The target was a TonB C-terminal domain-containing protein from Sphingomonadales, possibly a single domain of the full protein. Its site was a largely hydrophobic surface formed by strands, a neighboring helix and the adjoining loops, and the binder was an 88-residue helical minibinder.

Target sequence: MFFTSLLALAAAQTAPAAAPETLITVSVQKLPAAYKQAPVVRLEFNNTGAVIKCDIEKPSGSPGIDKVACQQAVQVKLDVVDNVAPAPRSAIIAFNTEPAQ

Starting design: DNSISPRQFEATSILYQPQMAAVKGARKTFKGKKKQKLVKELERIGKKIEKAYERVLEAHKRGDALEAAKELQSLRNEFFTVWFELYA

Backbone model:
Amino acid sequence: MFFTSLLALAAAQTAPAAAPETLITVSVQKLPAAYKQAPVVRLEFNNTGAVIKCDIEKPSGSPGIDKVACQQAVQVKLDVVDNVAPAPRSAIIAFNTEPAQ
Amino acid sequence: DNSISPRQFEATSILYQPQMAAVKGARKTFKGKKKQKLVKELERIGKKIEKAYERVLEAHKRGDALEAAKELQSLRNEFFTVWFELYA
């Protein structure tokens, strides 16, 4: 039942045209008061699947973690087929805030 | 059905290197500073993530990775909670 979201979990393929594909979503129990929101980054890849560009799509309100989020995200590498660069995507490492569970 | 799809497995795998790099980056950034308790907590969770990821790899071979993947996701949620607090 819940694995009908396999496409959503598989890099959060929501199929909006041109919309960035969400690579992962991470839930946190509590977002510290210093942040307006979890940072969202946008990644672009080359034909080996390595990150060649990282931009802050949604700033957190804390410039320190926004910069570090990109420093981490550039370590992402995707598998590629036939050396074709993956389509430009936001590999959004989206950090959703959820109530404690 | 206790399996995860190839896409779910790929999504689980791509965070591993970024998280290991994040631990190293935190150690350097906060070397000798007040937040060493949080850095040590991040390191501790990172070690658990490494072991949990190995369990996902093994269980995926058996088509039985759902519970291991849930455990790994829970550890990753804990990791990023500490990470946000560290840089707050």

All structures and changes in binding were predicted by computation, and none was measured in the laboratory. Initially, binder helix 1 placed I14 and L15 against target I24, and P18, A21 and A22 along the stretch from target Q72 to V76. Binder helix 3 laid N77 and F80 on the strands, W83 on the target helix, and F84 among target V28, L31, Y35 and their neighbors. Each variant was made from the best design so far, termed the template.

The predicted consequence of Q19->A/V23->I/L72->A was greatly weakened binding. None of these binder residues, two in helix 1 and one in helix 3, had made steady contact with the target, yet the variant could not be placed on it reliably. Trimming two side chains to alanine may have disturbed the binder's own packing, but the contacts offered no explanation.

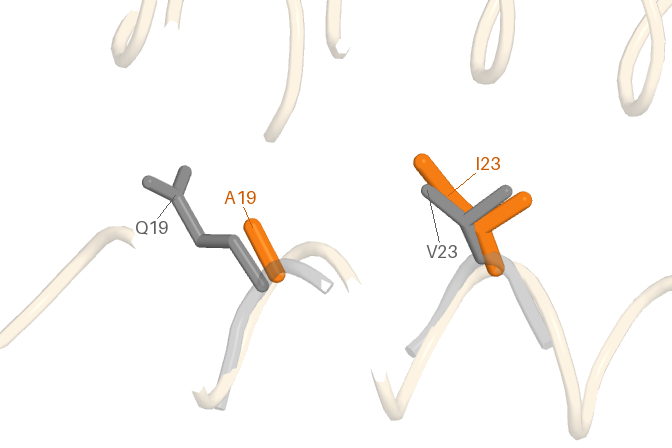
Q19->A and V23->I overlaid on the template's pose, with old side chains gray and new ones orange; target residues, blue in other close-ups, were too distant to draw. Throughout, dashed lines are the polar contacts of just the one model drawn; the text goes by what most predictions agree on, which may be fewer bonds.

With A21->Y installed, the design was expected to be a far inferior binder. Binder A21 had rested against target Q75, and the tyrosine variant had no dependable binding mode. A phenolic ring was probably too large for this close approach between helices.

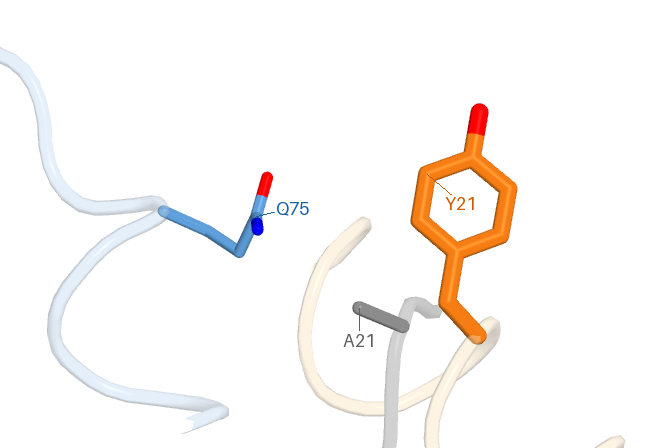
A21->Y overlaid on the template's pose beside target Q75.

In the model, S3->M seemed highly unfavorable to binding. Binder S3 lay in the N-terminal loop without a lasting target contact, so the interface did not explain why the complex became uncertain.

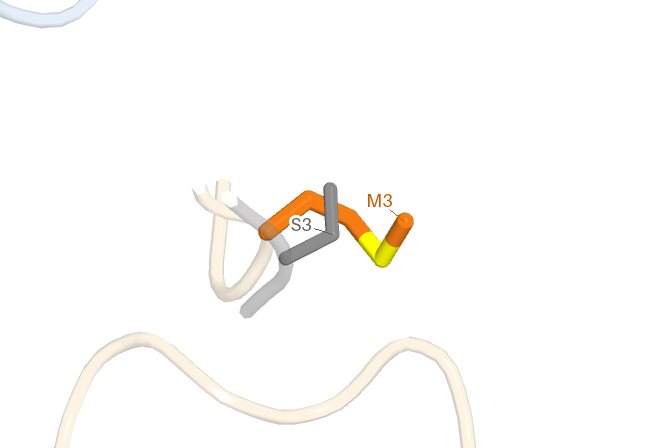
S3->M on the template's pose, with no target residue near enough to draw.

Introduced into the binder, L15->I/A22->T/W83->F gave a predicted affinity that was severely compromised. Binder L15 had contacted target I24, A22 had met target Q72, and W83 had covered target I65, V68, A69 and Q72. No credible complex remained. Placing β-branched residues in a helix and shrinking the indole were both plausible costs, but they could not be separated.

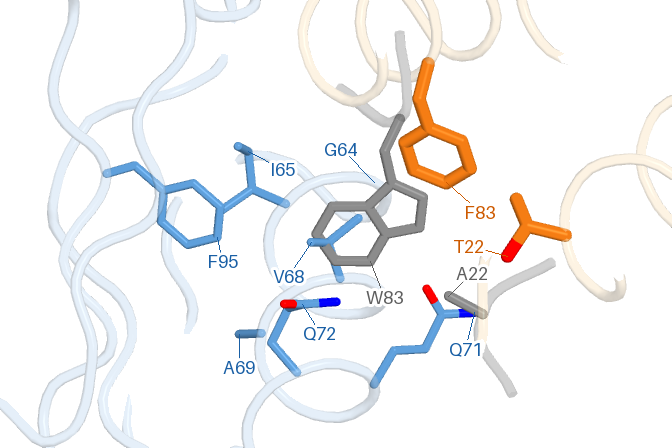
W83->F and A22->T with target G64, I65, V68, A69, Q71, Q72 and F95.

Modeling suggested that, upon S13->V, the binder lost affinity for the target. Binder S13, in helix 1, had no stable partner across the interface, and the variant's placement was unresolved. The contacts left this loss unexplained, and the starting design remained the template.

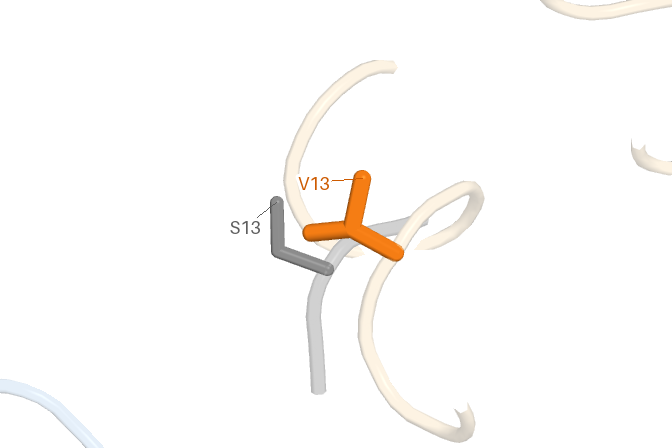
S13->V on the template's pose, with no target residue in drawing range.

P18->F/V23->I/L57->V could be regarded as a major upgrade to predicted binding, and the variant became the template. Binder P18 had touched target Q75 and V76, whereas F18 lay against A69, Q72 and A73 of the target helix. Binder E10 and I14 gained target L78 and binder L15 gained target V26, although the contacts of I14 with target L23 and F84 with target P32 lapsed. Phenylalanine plausibly filled the space over the small alanines while restoring a backbone hydrogen-bond donor to helix 1. Binder I23 and V57, the latter in helix 2, made no steady target contact, but their contribution could not be excluded.

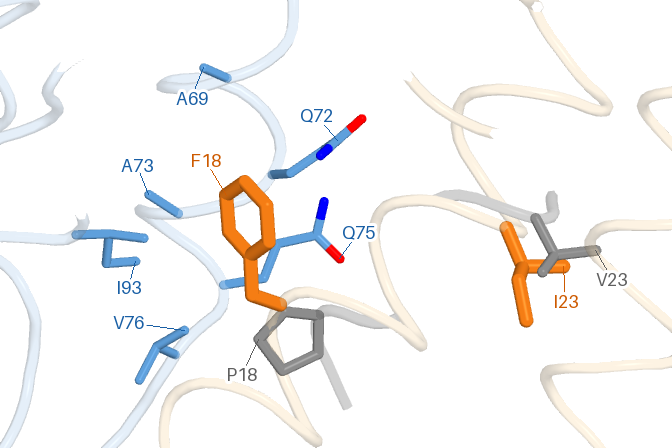
P18->F and V23->I with target A69, Q72, A73, Q75, V76 and I93.

The computed consequence of I14->W/F80->V was weakened binding. Binder W14 kept the isoleucine's partners, target I24, V76 and L78, reached others including L43, F45 and I93, and hydrogen-bonded to the V76 backbone. Binder V80 added target V28 to V26 and F95. However, binder A11 and L15 lost target I24 and V26, respectively, and binder Q17 lost its hydrogen bond to the target K77 backbone. The indole may have gained its contacts by displacing the rest of helix 1, though valine could also have been responsible.

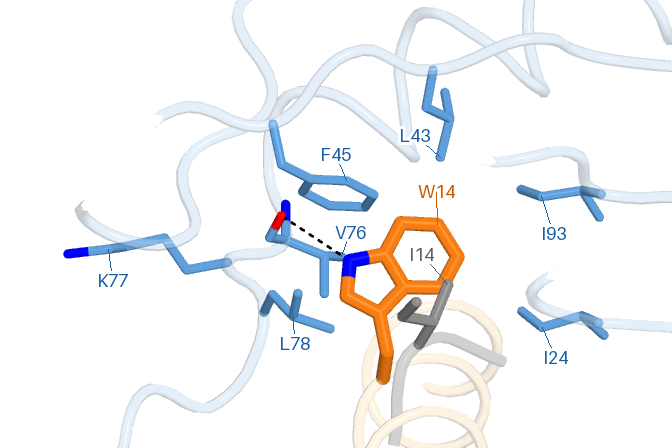
I14->W among target I24, L43, F45, V76, K77, L78 and I93.

With N77->L installed, the design was predicted to be a superior binder, and it replaced the template. Binder N77 had lain against target S27, while leucine also reached V28. Further along helix 3, T81 gained packing against target Q29 and F84 recovered target P32. A nonpolar side chain that favors helices probably suited this strand better than an amide did.

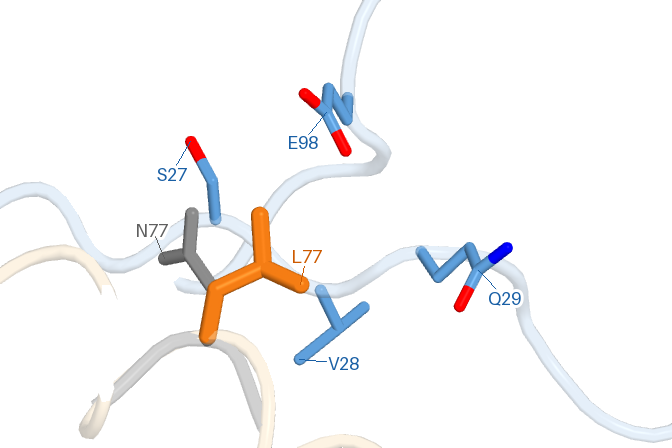
N77->L with target S27, V28, Q29 and E98.

When placed in the template, R7->D appeared strongly unfavorable to modeled binding. Binder R7, early in helix 1, had only grazed target E21 and T22, yet the variant lacked a well-defined bound position. The charge reversal may have introduced repulsion from target E21.

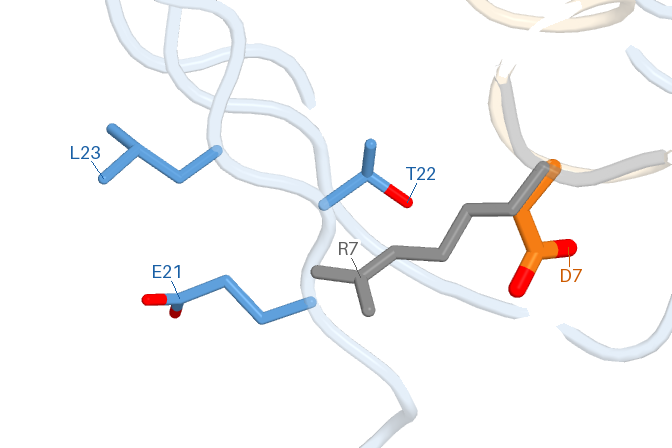
R7->D overlaid on the template's pose near target E21, T22 and L23.

Introduced together, R76->N/F80->M gave a computed affinity that was improved, and both helix 3 substitutions were carried forward. Binder M80 retained the phenylalanine's partners, target V26 and F95, while N76 brushed target V26 where arginine had made no steady contact. Binder F18, A22 and W83 gained target I93, Q72 and A69, respectively, as other contacts lapsed, including that of W83 with target F95. The helices may have settled more favorably, but neither substitution could be credited alone.

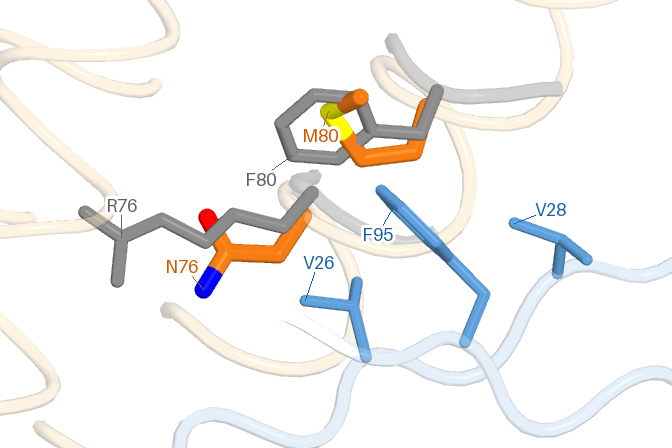
F80->M and R76->N with target V26, V28 and F95.

Modeling indicated that, upon K24->S/A88->W, the binder lost affinity. Serine gave up the marginal contact of binder K24 with target Q75. At the binder's C-terminus, W88 added target A34 to P32 and Y35, but the backbone hydrogen bonds from binder positions 87 and 88 to target Y35 disappeared. The added bulk and a new bond from binder Y87 to target S62 apparently did not compensate.

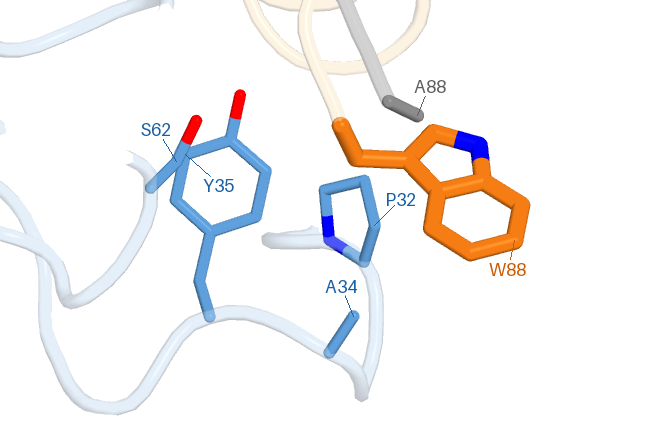
A88->W with target P32, A34, Y35 and S62.

E10->M/A11->L/F18->W amounted to a severe downgrade to expected binding, with no reliable complex. Binder E10 had formed a hydrogen bond with target T22 and a salt bridge with target R89, a role methionine could not fill. Binder A11 had skimmed target T22 to I24, and F18 had fitted against target A69, Q72, A73 and I93. Lost polar pairing, crowding or both could have accounted for the result.

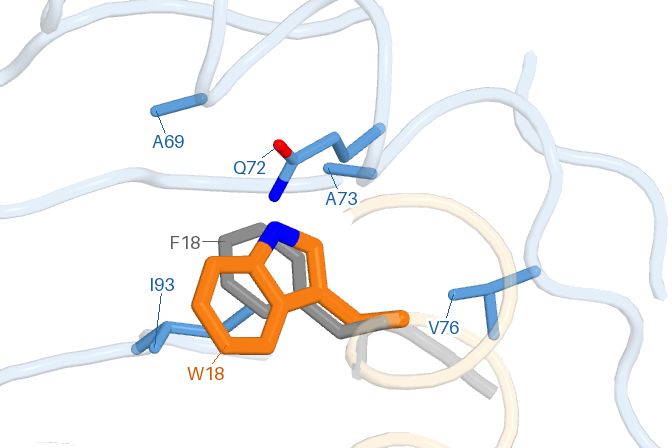
F18->W on the template's pose with target A69, Q72, A73, V76 and I93.

The modeled consequence of V56->F/M80->F was essentially preserved binding, and the template was left unchanged. Binder position 56, in helix 2, had no lasting target partner with either side chain. Phenylalanine at binder position 80 met target V26 and F95 just as methionine had, and binder A11 regained target I24. This patch therefore seemed to accept either large nonpolar residue, unless the two substitutions had offset each other.

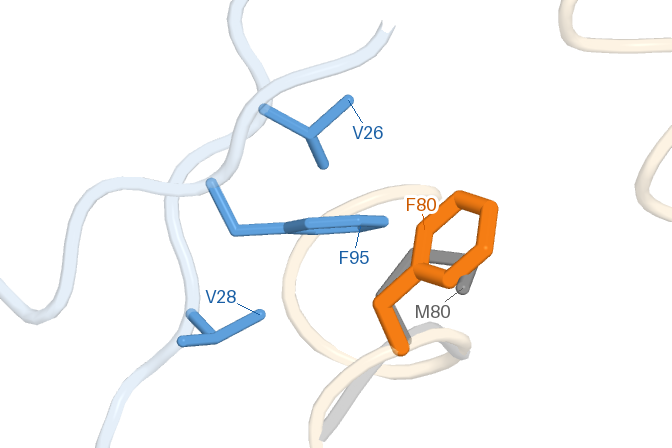
M80->F with target V26, V28 and F95.

With F84->I in place, the design was modeled as a markedly inferior binder. Binder F84 had been surrounded by target V28, L31, Y35, A38, P39, I65 and F95, whereas the variant found no convincing position. The shorter, branched isoleucine probably could not fill this hydrophobic pocket as the flat aromatic ring had.

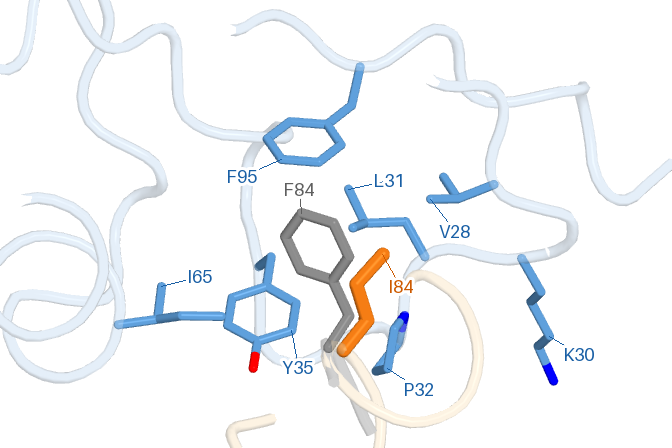
F84->I on the template's pose among target V28, K30, L31, P32, Y35, I65 and F95.

Placed in the template, L77->I/F84->L seemed unfavorable to predicted binding. Binder I77 kept target S27 but exchanged V28 for Q29. Binder L84 held on to target V28 and Y35 and picked up P32, yet it no longer reached L31, A38, P39, I65 or F95. The backbone hydrogen bond from binder Y87 to target Y35 was also lost. An underfilled pocket was again a likely cause, although the change at position 77 may have shared in the cost.

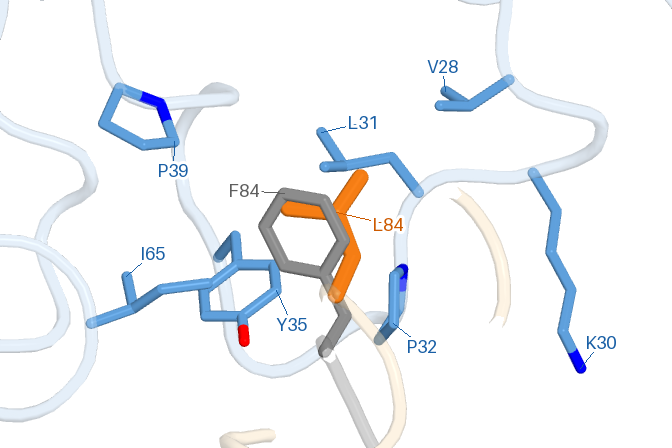
F84->L with target V28, K30, L31, P32, Y35, P39 and I65.

Introduced into helix 1, L15->F/F18->D gave a computed affinity that was sharply reduced. Binder L15 had lain on target I24 and V26, and F18 on target A69, Q72, A73 and I93, but no trustworthy arrangement emerged for the variant. Burying a carboxylate against this mostly nonpolar patch would be costly, and the larger ring at position 15 may also have crowded the target strand.

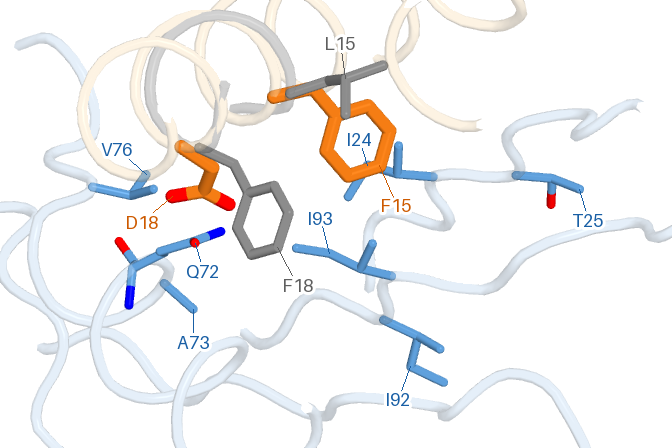
F18->D and L15->F on the template's pose with target I24, T25, Q72, A73, V76, I92 and I93.

Modeling suggested that, upon Q17->D/M80->L/A88->M, the binder lost much of its affinity, and its position on the target became uncertain. Binder Q17 had rested on target V76 and hydrogen-bonded to the K77 backbone, M80 had covered target V26 and F95, and A88 had sat against target P32 and Y35. Aspartate is shorter than glutamine and lacks its amide donor, while methionine, like tryptophan before it, may have been too bulky at position 88. The share of each substitution, including the leucine, remained unknown.

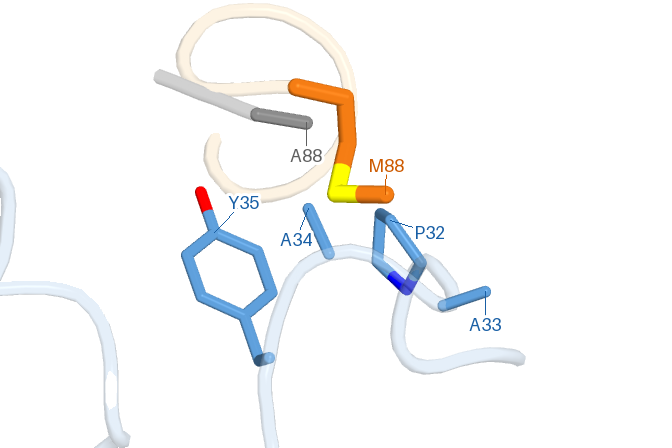
A88->M on the template's pose beside target P32, A33, A34 and Y35.

L77->N/W83->F could be viewed as a downgrade to predicted binding. Binder N77 formed a hydrogen bond with the target S27 backbone but gave up V28. Binder F83 touched target I65 and V68, without the tryptophan's contact with A69 or its hydrogen bond to Q72. Elsewhere, binder F18, A22 and A88 lost their packing against target I93, Q72 and Y35, respectively. Because leucine alone had earlier outperformed asparagine, the reversion probably explained part of the loss, and removal of the indole may have added to it.

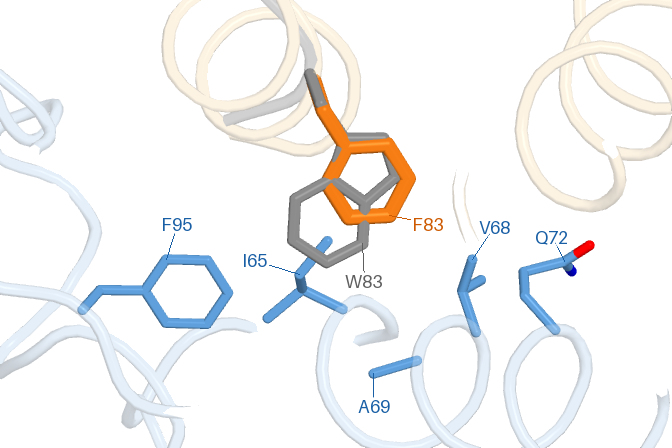
W83->F with target I65, V68, A69, Q72 and F95.

The expected consequence of N76->M was weakened binding. Either side chain at binder position 76 made only glancing contact with target V26, and the one other change was that binder R7 no longer lay against target T22. A small polar residue may have suited this edge of the interface better, but the contacts did little to explain the difference.

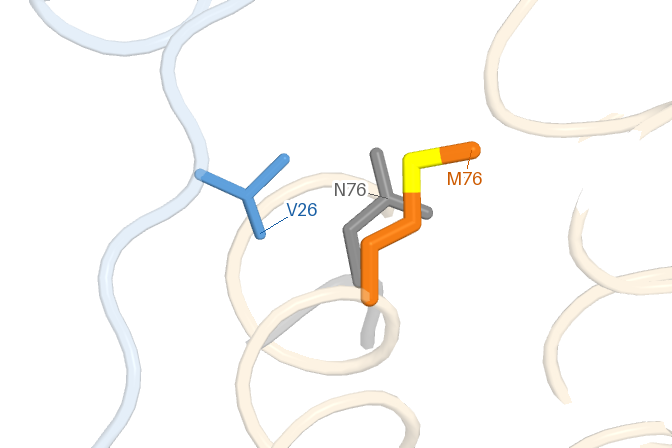
N76->M beside target V26.

The best design overall carried P18->F/V23->I/L57->V/R76->N/N77->L/F80->M. It was predicted to bind far better than the starting design, and its interface was modeled with confidence.

Final design: DNSISPRQFEATSILYQFQMAAIKGARKTFKGKKKQKLVKELERIGKKIEKAYERVVEAHKRGDALEAAKELQSLNLEFMTVWFELYA

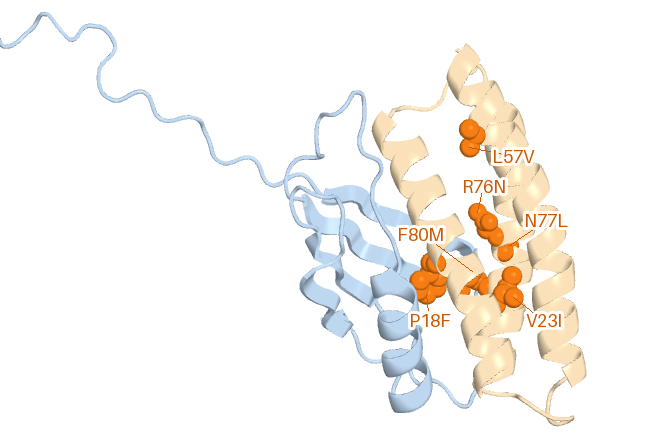
The whole final complex, with the target pale blue, the binder pale orange and the side chains that differ from the starting design shown as orange spheres.

Taken together, the predictions favored a binder that presented two helices with closely fitted nonpolar side chains. On helix 3, the clearest preferences were for phenylalanine at position 84, in the pocket lined by target V28, L31, Y35, I65 and F95, and for leucine at position 77, against target S27 and V28. Methionine or phenylalanine served at position 80 over target V26 and F95. Tryptophan at position 83, against the target helix, and alanine at position 88, beside target Y35, also appeared preferable, although both were varied only in combination. On helix 1, the favored design set I14 and L15 against the strand around target I24, F18 over target A69 and A73, and a small A21 next to target Q75. Polar contacts bordered this core, with binder E10 paired to target R89 and binder Q17 and T81 bonded to the target backbone.

The predictions disfavored aliphatic replacements for binder F84, a large ring at position 21, methionine at position 76 and an acidic residue at position 7, near target E21. Variants that placed tryptophan at position 14, 18 or 88, or aspartate at position 17 or 18, also fared worse, though always alongside other substitutions. Additional contacts did not by themselves improve modeled binding, and positions without steady target contact, such as binder S3 and S13, could not be assumed free to vary.